Substitutions in a nanobody designed against a META domain-containing protein

Target, a META domain-containing protein from Pseudomonadota: MQLLSASRGKEKLSEKPAAQVPDSPLRVTYWKLTRQGDAPVSVAERQREPHVILATSEARLSGNGGCNSLMGGYEADGDQLRFKGLAGTMMACAQGMAQETQFLQALETVRRDRLAGRQLDLLGADNAVVARFEAVALR

Starting nanobody (VHH), numbered sequentially like the target: EVQLQASGGGLVQAGGSLRLSCAASRSISSFPLFGWYRQAPGKQRELVASIISEGDTYYPDSVKGRFAISRDNAENTVYLQMNSLKPEDTAVYYCNTIDYGGEEFWGQGTQVTVSS

Folding the sequences together gives this model.
């Protein structure tokens, strides 16, 4: 049940439009990371929540991968989205480092975004969802 | 943890202005984002303005050009200036924030009523 169909089926099922709720803006929104590809996101009690915020001026990205802060830039045009110059602090944490590394790697592969209500999907070149976020303040 | 207190609502004629305040119990520089939301009876809550710590702002089209969010770190307060008010702006207005751990904090609402 979980191995082959569940993650792809769940992602396809979770792509149902939230037509009753207006889309959250891509920019100036706290985007909480909820899934990385097929993997759920966990947050240890003393870690920060993985998230990104896209600024309007200078096309800046900021956020946190759990242990380390994240910064960079982006280019956006229509549904095209690409992150550039991603960097972060380099602290070592006892937990969450693999998840953080995967998050940064996933962001490097993003080529499109898709907004539906409070959900943001970041898509790779093959249109697979590489990361999924929820707008925290729009419930 | 932060407590937020929204105030400044009231009754105003169409075309008028109001300024809402969202006073925080801790330094607002410690939070990445503040937002103002509104909810009219029978409708879903909607975002009307947001501001990040760098000063960037967002407004939906329904209020863009009429509403302005701002922050005053010295007063630990986030403001919503509402100009050219319309009866459609009648709602309870709420402010909120999120901390870097991902926890949301909401203020109590303040009623804004715009008469025609």
């Amino acid at each position: 049940m979980q191995l082959l169909s569940a993650s792809r089926g769940k992602e396809k099922l979770s792509e149902k439009p939230a037509a009753q709720v207006p889309d959250s803006p891509l920019r100036v929104t706290y985007w909480k990371l909820t899934r990385q590809g097929d993997a759920p996101v966990s947050v240890a009690e003393r870690q920060r929540e993985p998230h990104v915020i896209l600024a309007t001026s200078e096309a800046r990205l900021s956020g946190n991968g759990g242990c380390n802060s994240l910064m960079g830039g982006y280019e956006a045009d229509g549904d095209q989205l690409r992150f550039k110059g991603l960097a972060g602090t380099m602290m070592a944490c006892a937990q969450g480092m693999a998840q953080e590394t995967q998050f940064l790697q996933a962001l490097e592969t993003v080529r499109r975004d898709r907004l539906a209500g409070r959900q943001l999907d970041l898509l790779g070149a093959d249109n697979a969802v590489v990361a999924r976020f929820e707008a925290v303040a729009l419930r | 943890e932060v407590q937020l207190q929204a105030s400044g609502g009231g009754l105003v004629q169409a075309g008028g202005s109001l300024r809402l305040s969202c006073a925080a119990s801790r330094s607002i520089s410690s939070f990445p984002l503040f937002g103002w939301y509104r909810q009219a009876p029978g409708k879903q809550r909607e975002l009307v303005a947001s501001i990040i710590s760098e000063g960037d702002t967002y407004y939906p089209d329904s209020v863009k050009g009429r509403f302005a969010i701002s922050r005053d770190n010295a007063e630990n307060t986030v403001y919503l200036q509402m100009n050219s008010l319309k009866p459609e702006d009648t709602a309870v207005y709420y402010c909120n924030t999120i901390d870097y751990g991902g926890e949301e904090f909401w203020g109590q609402g303040t009623q804004v009523t715009v008469s025609s």

All structures and outcomes here are computed, so gains and losses reflect predicted interfaces and not measured affinities.

Trial 1. Ser50Trp/Glu104Trp in the binder gives a large predicted loss. In the parent sequence, initially the starting design, Ser50 of CDR2 hydrogen-bonds to the backbone of target Val28, while Glu104 of CDR3 lies against target Val136 and forms a salt bridge with Arg139. The variant cannot be placed reliably, perhaps because bulky indoles replace both polar contacts.

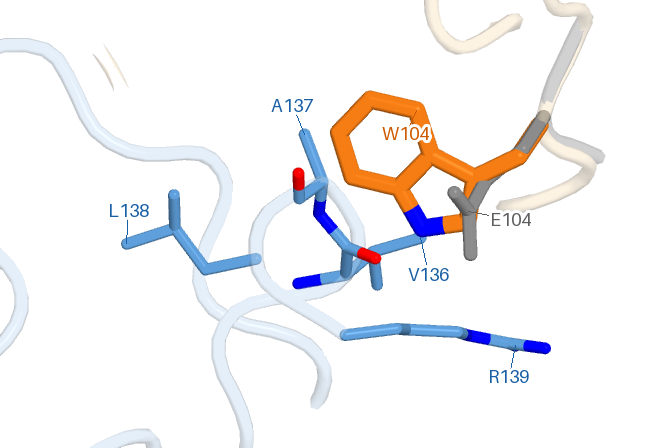
Glu104Trp laid onto the parent pose near target Val136, Ala137, Leu138 and Arg139, with the old side chain gray, the new one orange and target residues blue. These views use one predicted model apiece and draw its polar contacts as dashes; the text goes by what most predictions agree on, which may be fewer bonds.

Trial 2. A large predicted loss follows Ser50Pro/Asp99Tyr. Proline has no donor for the hydrogen bond to target Val28 and constrains the backbone, while tyrosine enlarges a CDR3 residue that only grazes target Tyr30. Either could explain the uncertain binding mode.

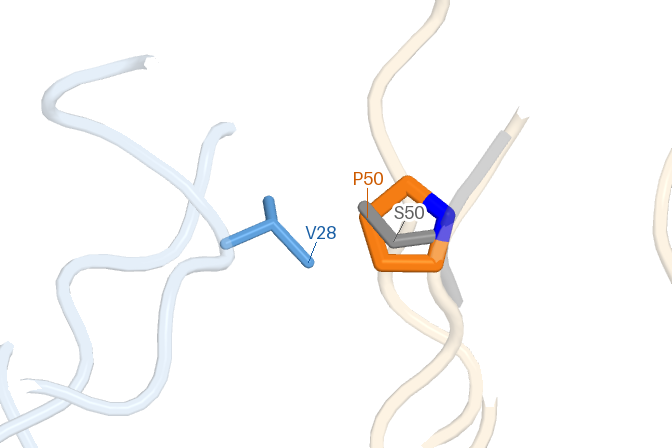
Ser50Pro beside target Val28.

Trial 3. Tyr58Ser/Asp99Asn produces a predicted loss. Binder Tyr58, in CDR2, covers target Pro25 and Val28, a nonpolar patch that serine is probably too small to bury. Asn99 also removes a charge at the interface edge, and the model settles on no dependable arrangement.

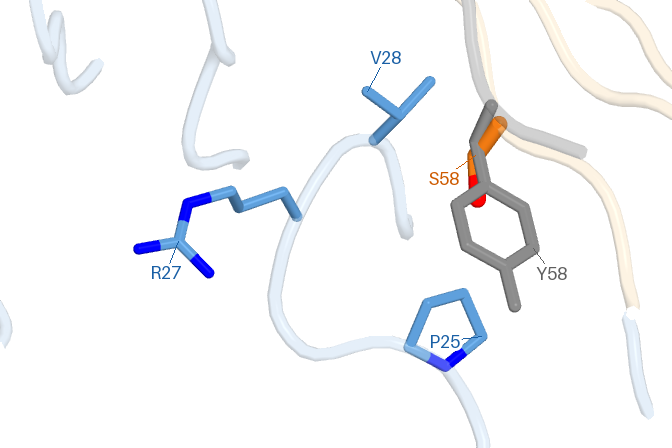
Tyr58Ser with target Pro25, Arg27 and Val28.

Trial 4. With Glu54Asn/Gly101Asp, the predicted loss is large. Binder Glu54 and Gly101 only brush target Ser62 and Glu49, respectively, so their contacts do little to explain why docking becomes uncertain. An aspartate near that glutamate might be repelled.

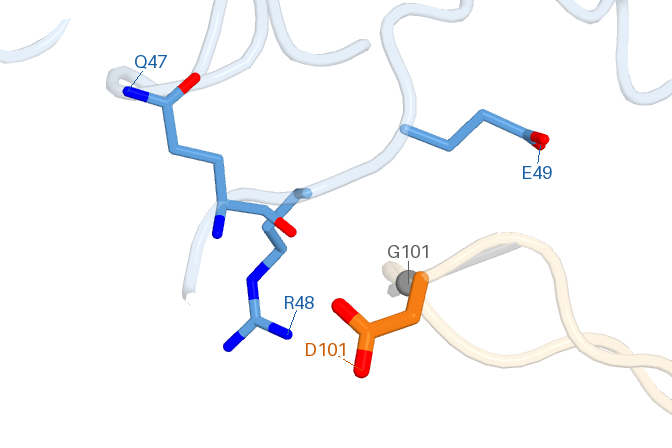
Gly101Asp near target Gln47, Arg48 and Glu49.

Trial 5. Ile51Leu/Ile98Val leads to a large predicted loss. Binder Ile51 has little contact with target Val28, but Ile98 in CDR3 rests on target Tyr30 and Val136. Valine, one carbon shorter, may fill that space less well, although no trustworthy complex is available to show it.

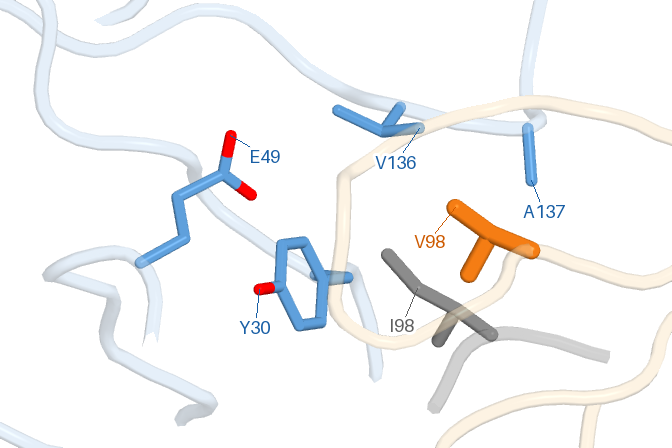
Ile98Val among target Tyr30, Glu49, Val136 and Ala137.

Trial 6. Ile51Phe/Ile52Leu also incurs a large predicted loss. Binder Ile52 fits against target Val28, Ile53 and Ala55. Leucine keeps the hydrophobicity but moves the branch point, and the neighbouring phenylalanine adds bulk. A change in CDR2 shape may be why the placement is unresolved.

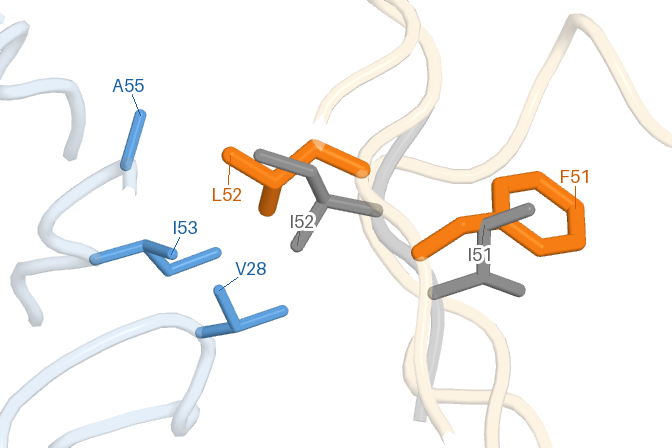
Ile52Leu and Ile51Phe near target Val28, Ile53 and Ala55.

Trial 7. The outcome of Asp56Asn/Ile98Phe is a large predicted loss. Binder Asp56, in CDR2, contacts target Ala55 and hydrogen-bonds to the backbone and side chains of Thr56 and Ser57. Asparagine is a weaker acceptor for this cluster, and Phe98 may crowd target Tyr30 and Val136. Neither idea can be checked, as the variant's orientation is uncertain.

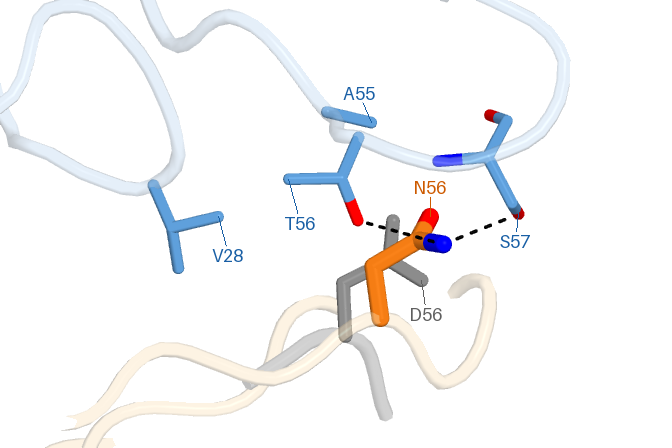
Asp56Asn with target Val28, Ala55, Thr56 and Ser57.

Trial 8. Ser50Asn/Asp56Val results in a large predicted loss, without a reliable model of the complex. Valine's side chain cannot hydrogen-bond to target Thr56 or Ser57, and asparagine may be too long to reproduce serine's bond to target Val28. Both polar anchors of CDR2 are probably compromised.

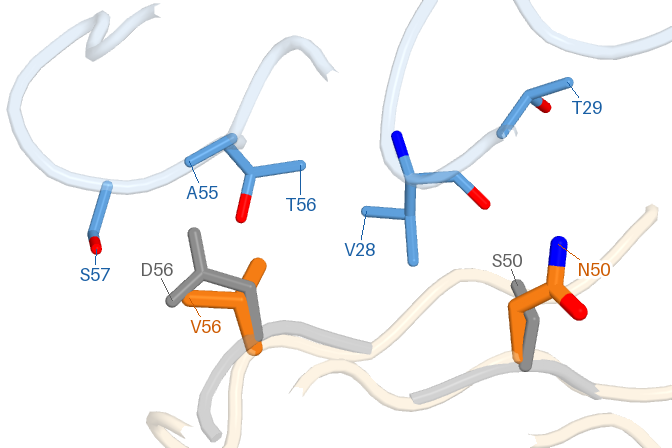
Asp56Val and Ser50Asn laid onto the parent pose near target Val28, Thr29, Ala55, Thr56 and Ser57.

Trial 9. For Gly101Ser/Gly102Val, the result is a predicted loss. Both CDR3 glycines skim target Glu49, and Gly102 also approaches target Tyr30. The pair may restrict the loop or put a nonpolar group in polar surroundings, but the model is too uncertain to distinguish these possibilities.

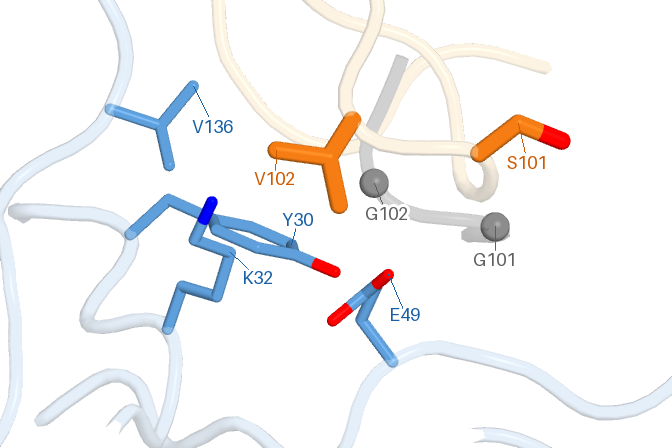
Gly102Val and Gly101Ser near target Tyr30, Lys32, Glu49 and Val136.

Trial 10. Tyr58Thr/Asp99Leu brings a large predicted loss and no credible docking. Like serine, threonine lacks the broad ring that covers target Pro25 and Val28. Leu99 may contribute by replacing a peripheral charge with a hydrophobic group.

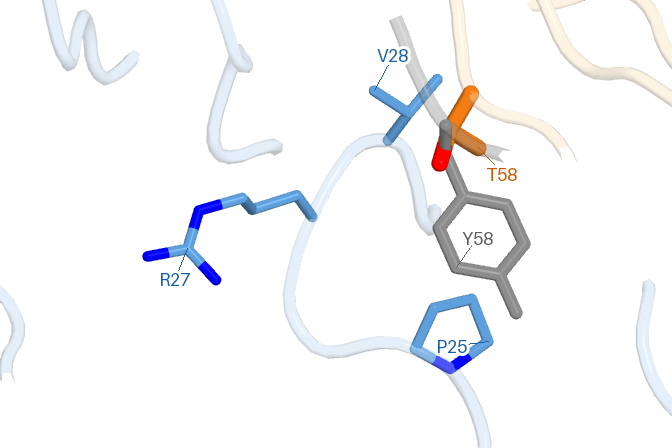
Tyr58Thr with target Pro25, Arg27 and Val28.

Trial 11. A predicted loss accompanies Tyr100Ser/Gly102Gln. Binder Tyr100 lies against target Arg48, a common pairing for an aromatic ring that serine cannot mimic. Glutamine adds a long side chain near target Tyr30 and Glu49, and either change might account for the poorly defined complex.

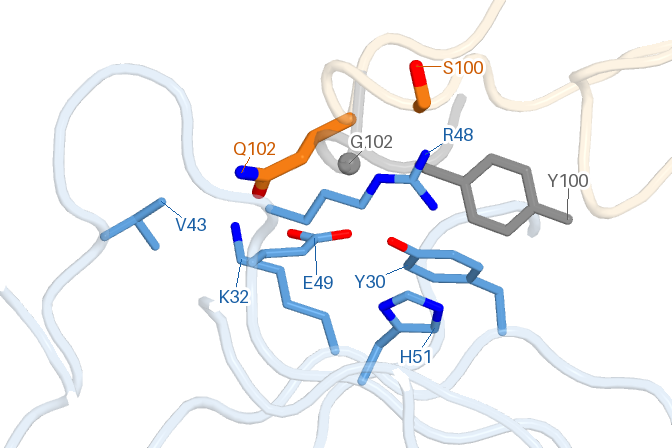
Tyr100Ser and Gly102Gln near target Tyr30, Lys32, Arg48, Glu49 and His51.

Trial 12. Leu33Ile/Gly102Ser gives a predicted gain and becomes the parent sequence. Ile33 in CDR1 retains leucine's contacts with target Thr29 and Tyr30. Where glycine made only glancing contact, Ser102 hydrogen-bonds to target Tyr30 and nestles against Tyr30, Lys32 and Glu49. Binder Ile98 also reaches target Ala137. A small hydroxyl group seems to suit this polar site, although the two substitutions are not tested separately.

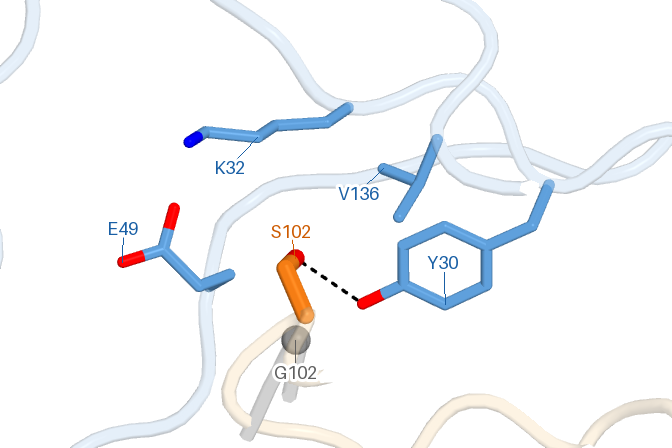
Gly102Ser among target Tyr30, Lys32, Glu49 and Val136.

Trial 13. Against the new parent sequence, Ser50Glu/Ser102Lys shows a large predicted loss and cannot be positioned with confidence. Long, charged residues replace serines that hydrogen-bond to target Val28 and Tyr30. Glutamate cannot normally donate a hydrogen bond, and lysine may be crowded or repelled by target Lys32 despite the nearby Glu49.

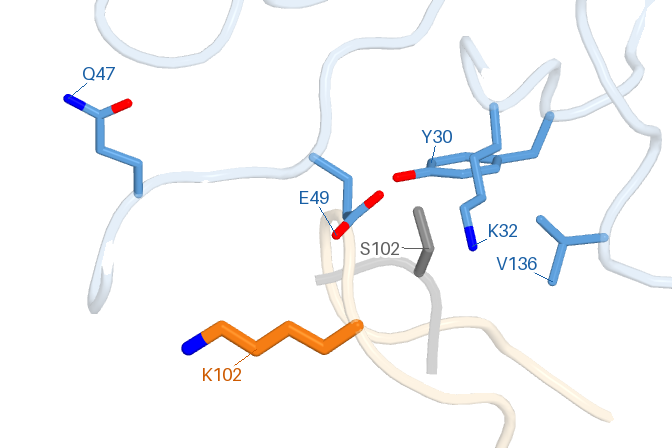
Ser102Lys laid onto the parent pose near target Tyr30, Lys32, Gln47, Glu49 and Val136.

Trial 14. Asp56Asn/Glu104Asp causes a large predicted loss, with the binding mode undetermined. In this parent, binder Asp56 supplements its hydrogen bonds with a salt bridge to target Arg60, which neutral asparagine cannot form. Glu104 now rests on target Val136 and Ala137 without its earlier salt bridge, and aspartate may hold the charge unfavorably close to them.

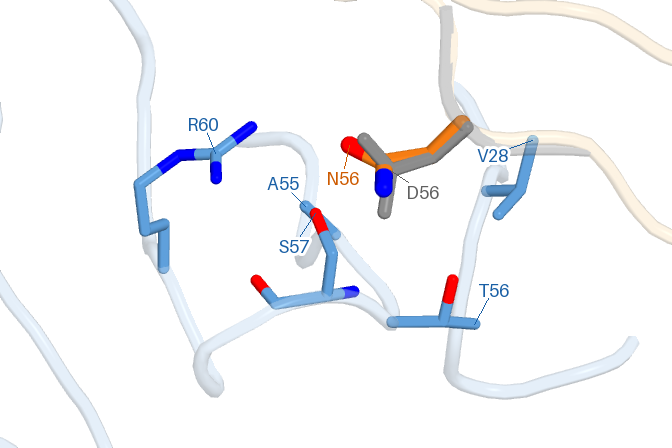
Asp56Asn laid onto the parent pose near target Ala55, Thr56, Ser57 and Arg60.

Trial 15. Glu54Tyr/Tyr58Leu yields a large predicted loss. Binder Glu54 sits at the fringe of target Arg60 and Ser62, while Tyr58 still covers target Pro25 and Val28. No convincing complex emerges even with leucine, suggesting that the flat ring matters beyond its hydrophobicity, though the change at position 54 could also be responsible.

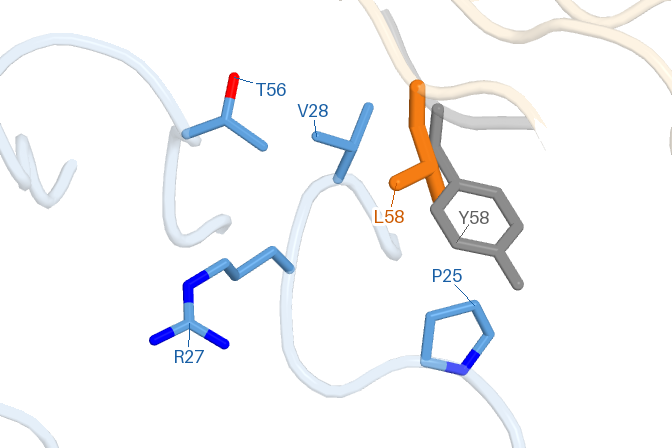
Tyr58Leu with target Pro25, Arg27, Val28 and Thr56.

Trial 16. Ile33Trp/Ser102Thr leaves the prediction essentially unchanged, and the parent sequence is retained. Trp33 keeps the contacts with target Thr29 and Tyr30, reaches Ala137 and hydrogen-bonds to the Val28 backbone. Thr102 loses serine's bond to target Tyr30 and merely grazes Glu49. Binder Ile98 loses target Ala137, and binder Tyr100 loses a backbone hydrogen bond with target Glu49. The additions in CDR1 plausibly offset the losses in CDR3.

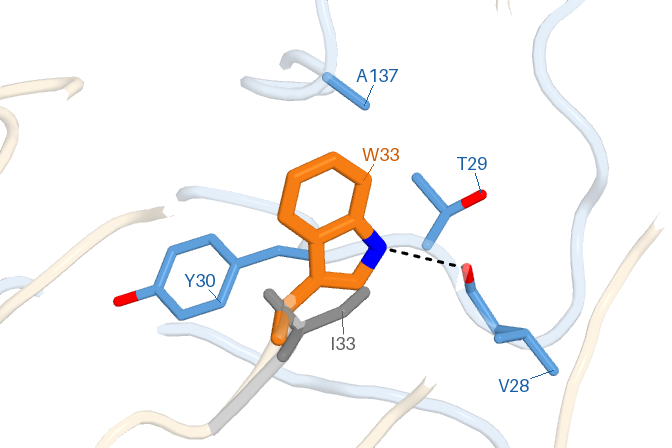
Ile33Trp with target Val28, Thr29, Tyr30 and Ala137.

Trial 17. A large predicted loss results from Ile52Asn/Ser102Gly. Polar Asn52 scarcely meets target Val28, Ile53 and Ala55, and Gly102 gives up the hydrogen bond and close fit at target Tyr30. New contacts from binder Ile33 to target Val28 and binder Asp56 to target Thr56 do not compensate. The starting design tolerated Gly102, so weaker hydrophobic packing at position 52 probably contributes.

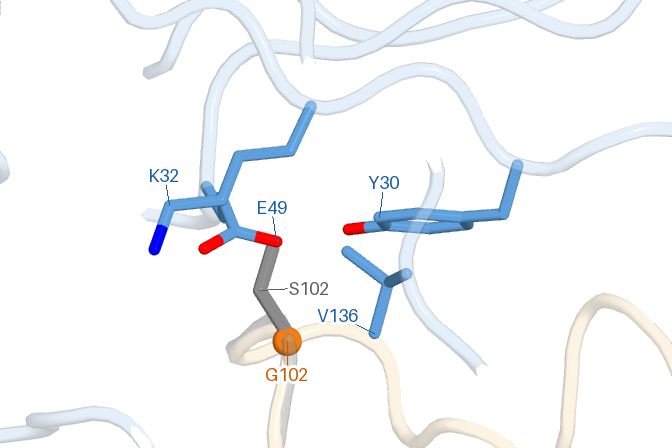
Ser102Gly among target Tyr30, Lys32, Glu49 and Val136.

Trial 18. Ile51Thr/Glu104Asn delivers a large predicted gain and is carried forward. Thr51, like isoleucine, hardly contacts target Val28. Asn104 keeps the packing against target Val136 and Ala137 and adds a hydrogen bond to the Val136 backbone, plausibly because its amide can donate where glutamate and aspartate cannot. Binder Ile33 gains target Val28, and framework residues Arg45 and Leu47 gain target Leu138 and Pro25, respectively. Binder Tyr37 loses its hydrogen bond to the target Ala137 backbone, and binder Ile52 loses target Val28. The gain cannot be assigned to either substitution alone.

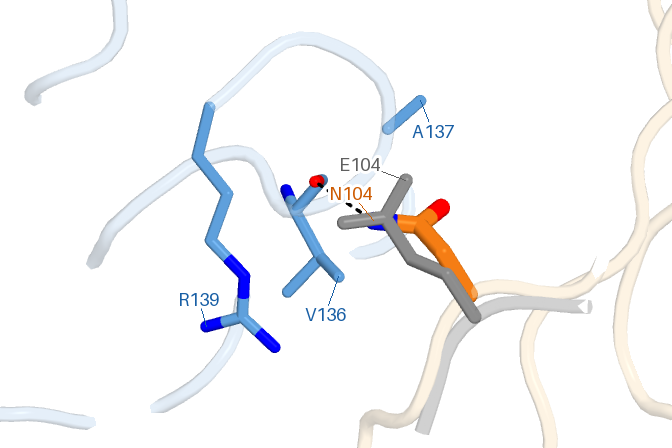
Glu104Asn beside target Val136, Ala137 and Arg139.

The best design carries Leu33Ile/Ile51Thr/Gly102Ser/Glu104Asn, with a confidently modelled interface and a large predicted gain over the start.

Final sequence: EVQLQASGGGLVQAGGSLRLSCAASRSISSFPIFGWYRQAPGKQRELVASTISEGDTYYPDSVKGRFAISRDNAENTVYLQMNSLKPEDTAVYYCNTIDYGSENFWGQGTQVTVSS

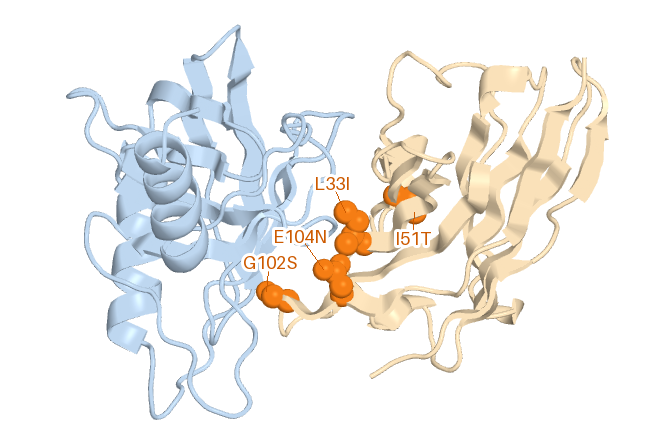
The final complex, with the target pale blue, the binder pale orange and side chains that differ from the start as orange spheres.

The predictions favor a binder that combines hydrophobic packing on the target's loops with short polar side chains. Binder Pro32, Ile33 and Ile98 surround target Val28 to Tyr30, with Ile98 extending to target Val136 and Ala137, and position 33 appears to have room for tryptophan. Binder Ile52 suits target Ile53 and Ala55. Aromatic rings appear preferred at position 58, over target Pro25 and Val28, and at position 100, against target Arg48 and His51. Framework residues Tyr37, Arg45 and Trp106 enclose target Leu138.

The favored polar residues are Ser50 for the target Val28 backbone, Asp56 for target Thr56, Ser57 and Arg60, Ser102 for target Tyr30, and Asn104 for the target Val136 backbone. The predictions argue against enlarging Ser50, neutralizing Asp56, removing either tyrosine ring, reshaping Ile52 or Ile98, and placing long side chains at position 102. Because every trial pairs two substitutions, these preferences for single positions remain inferences.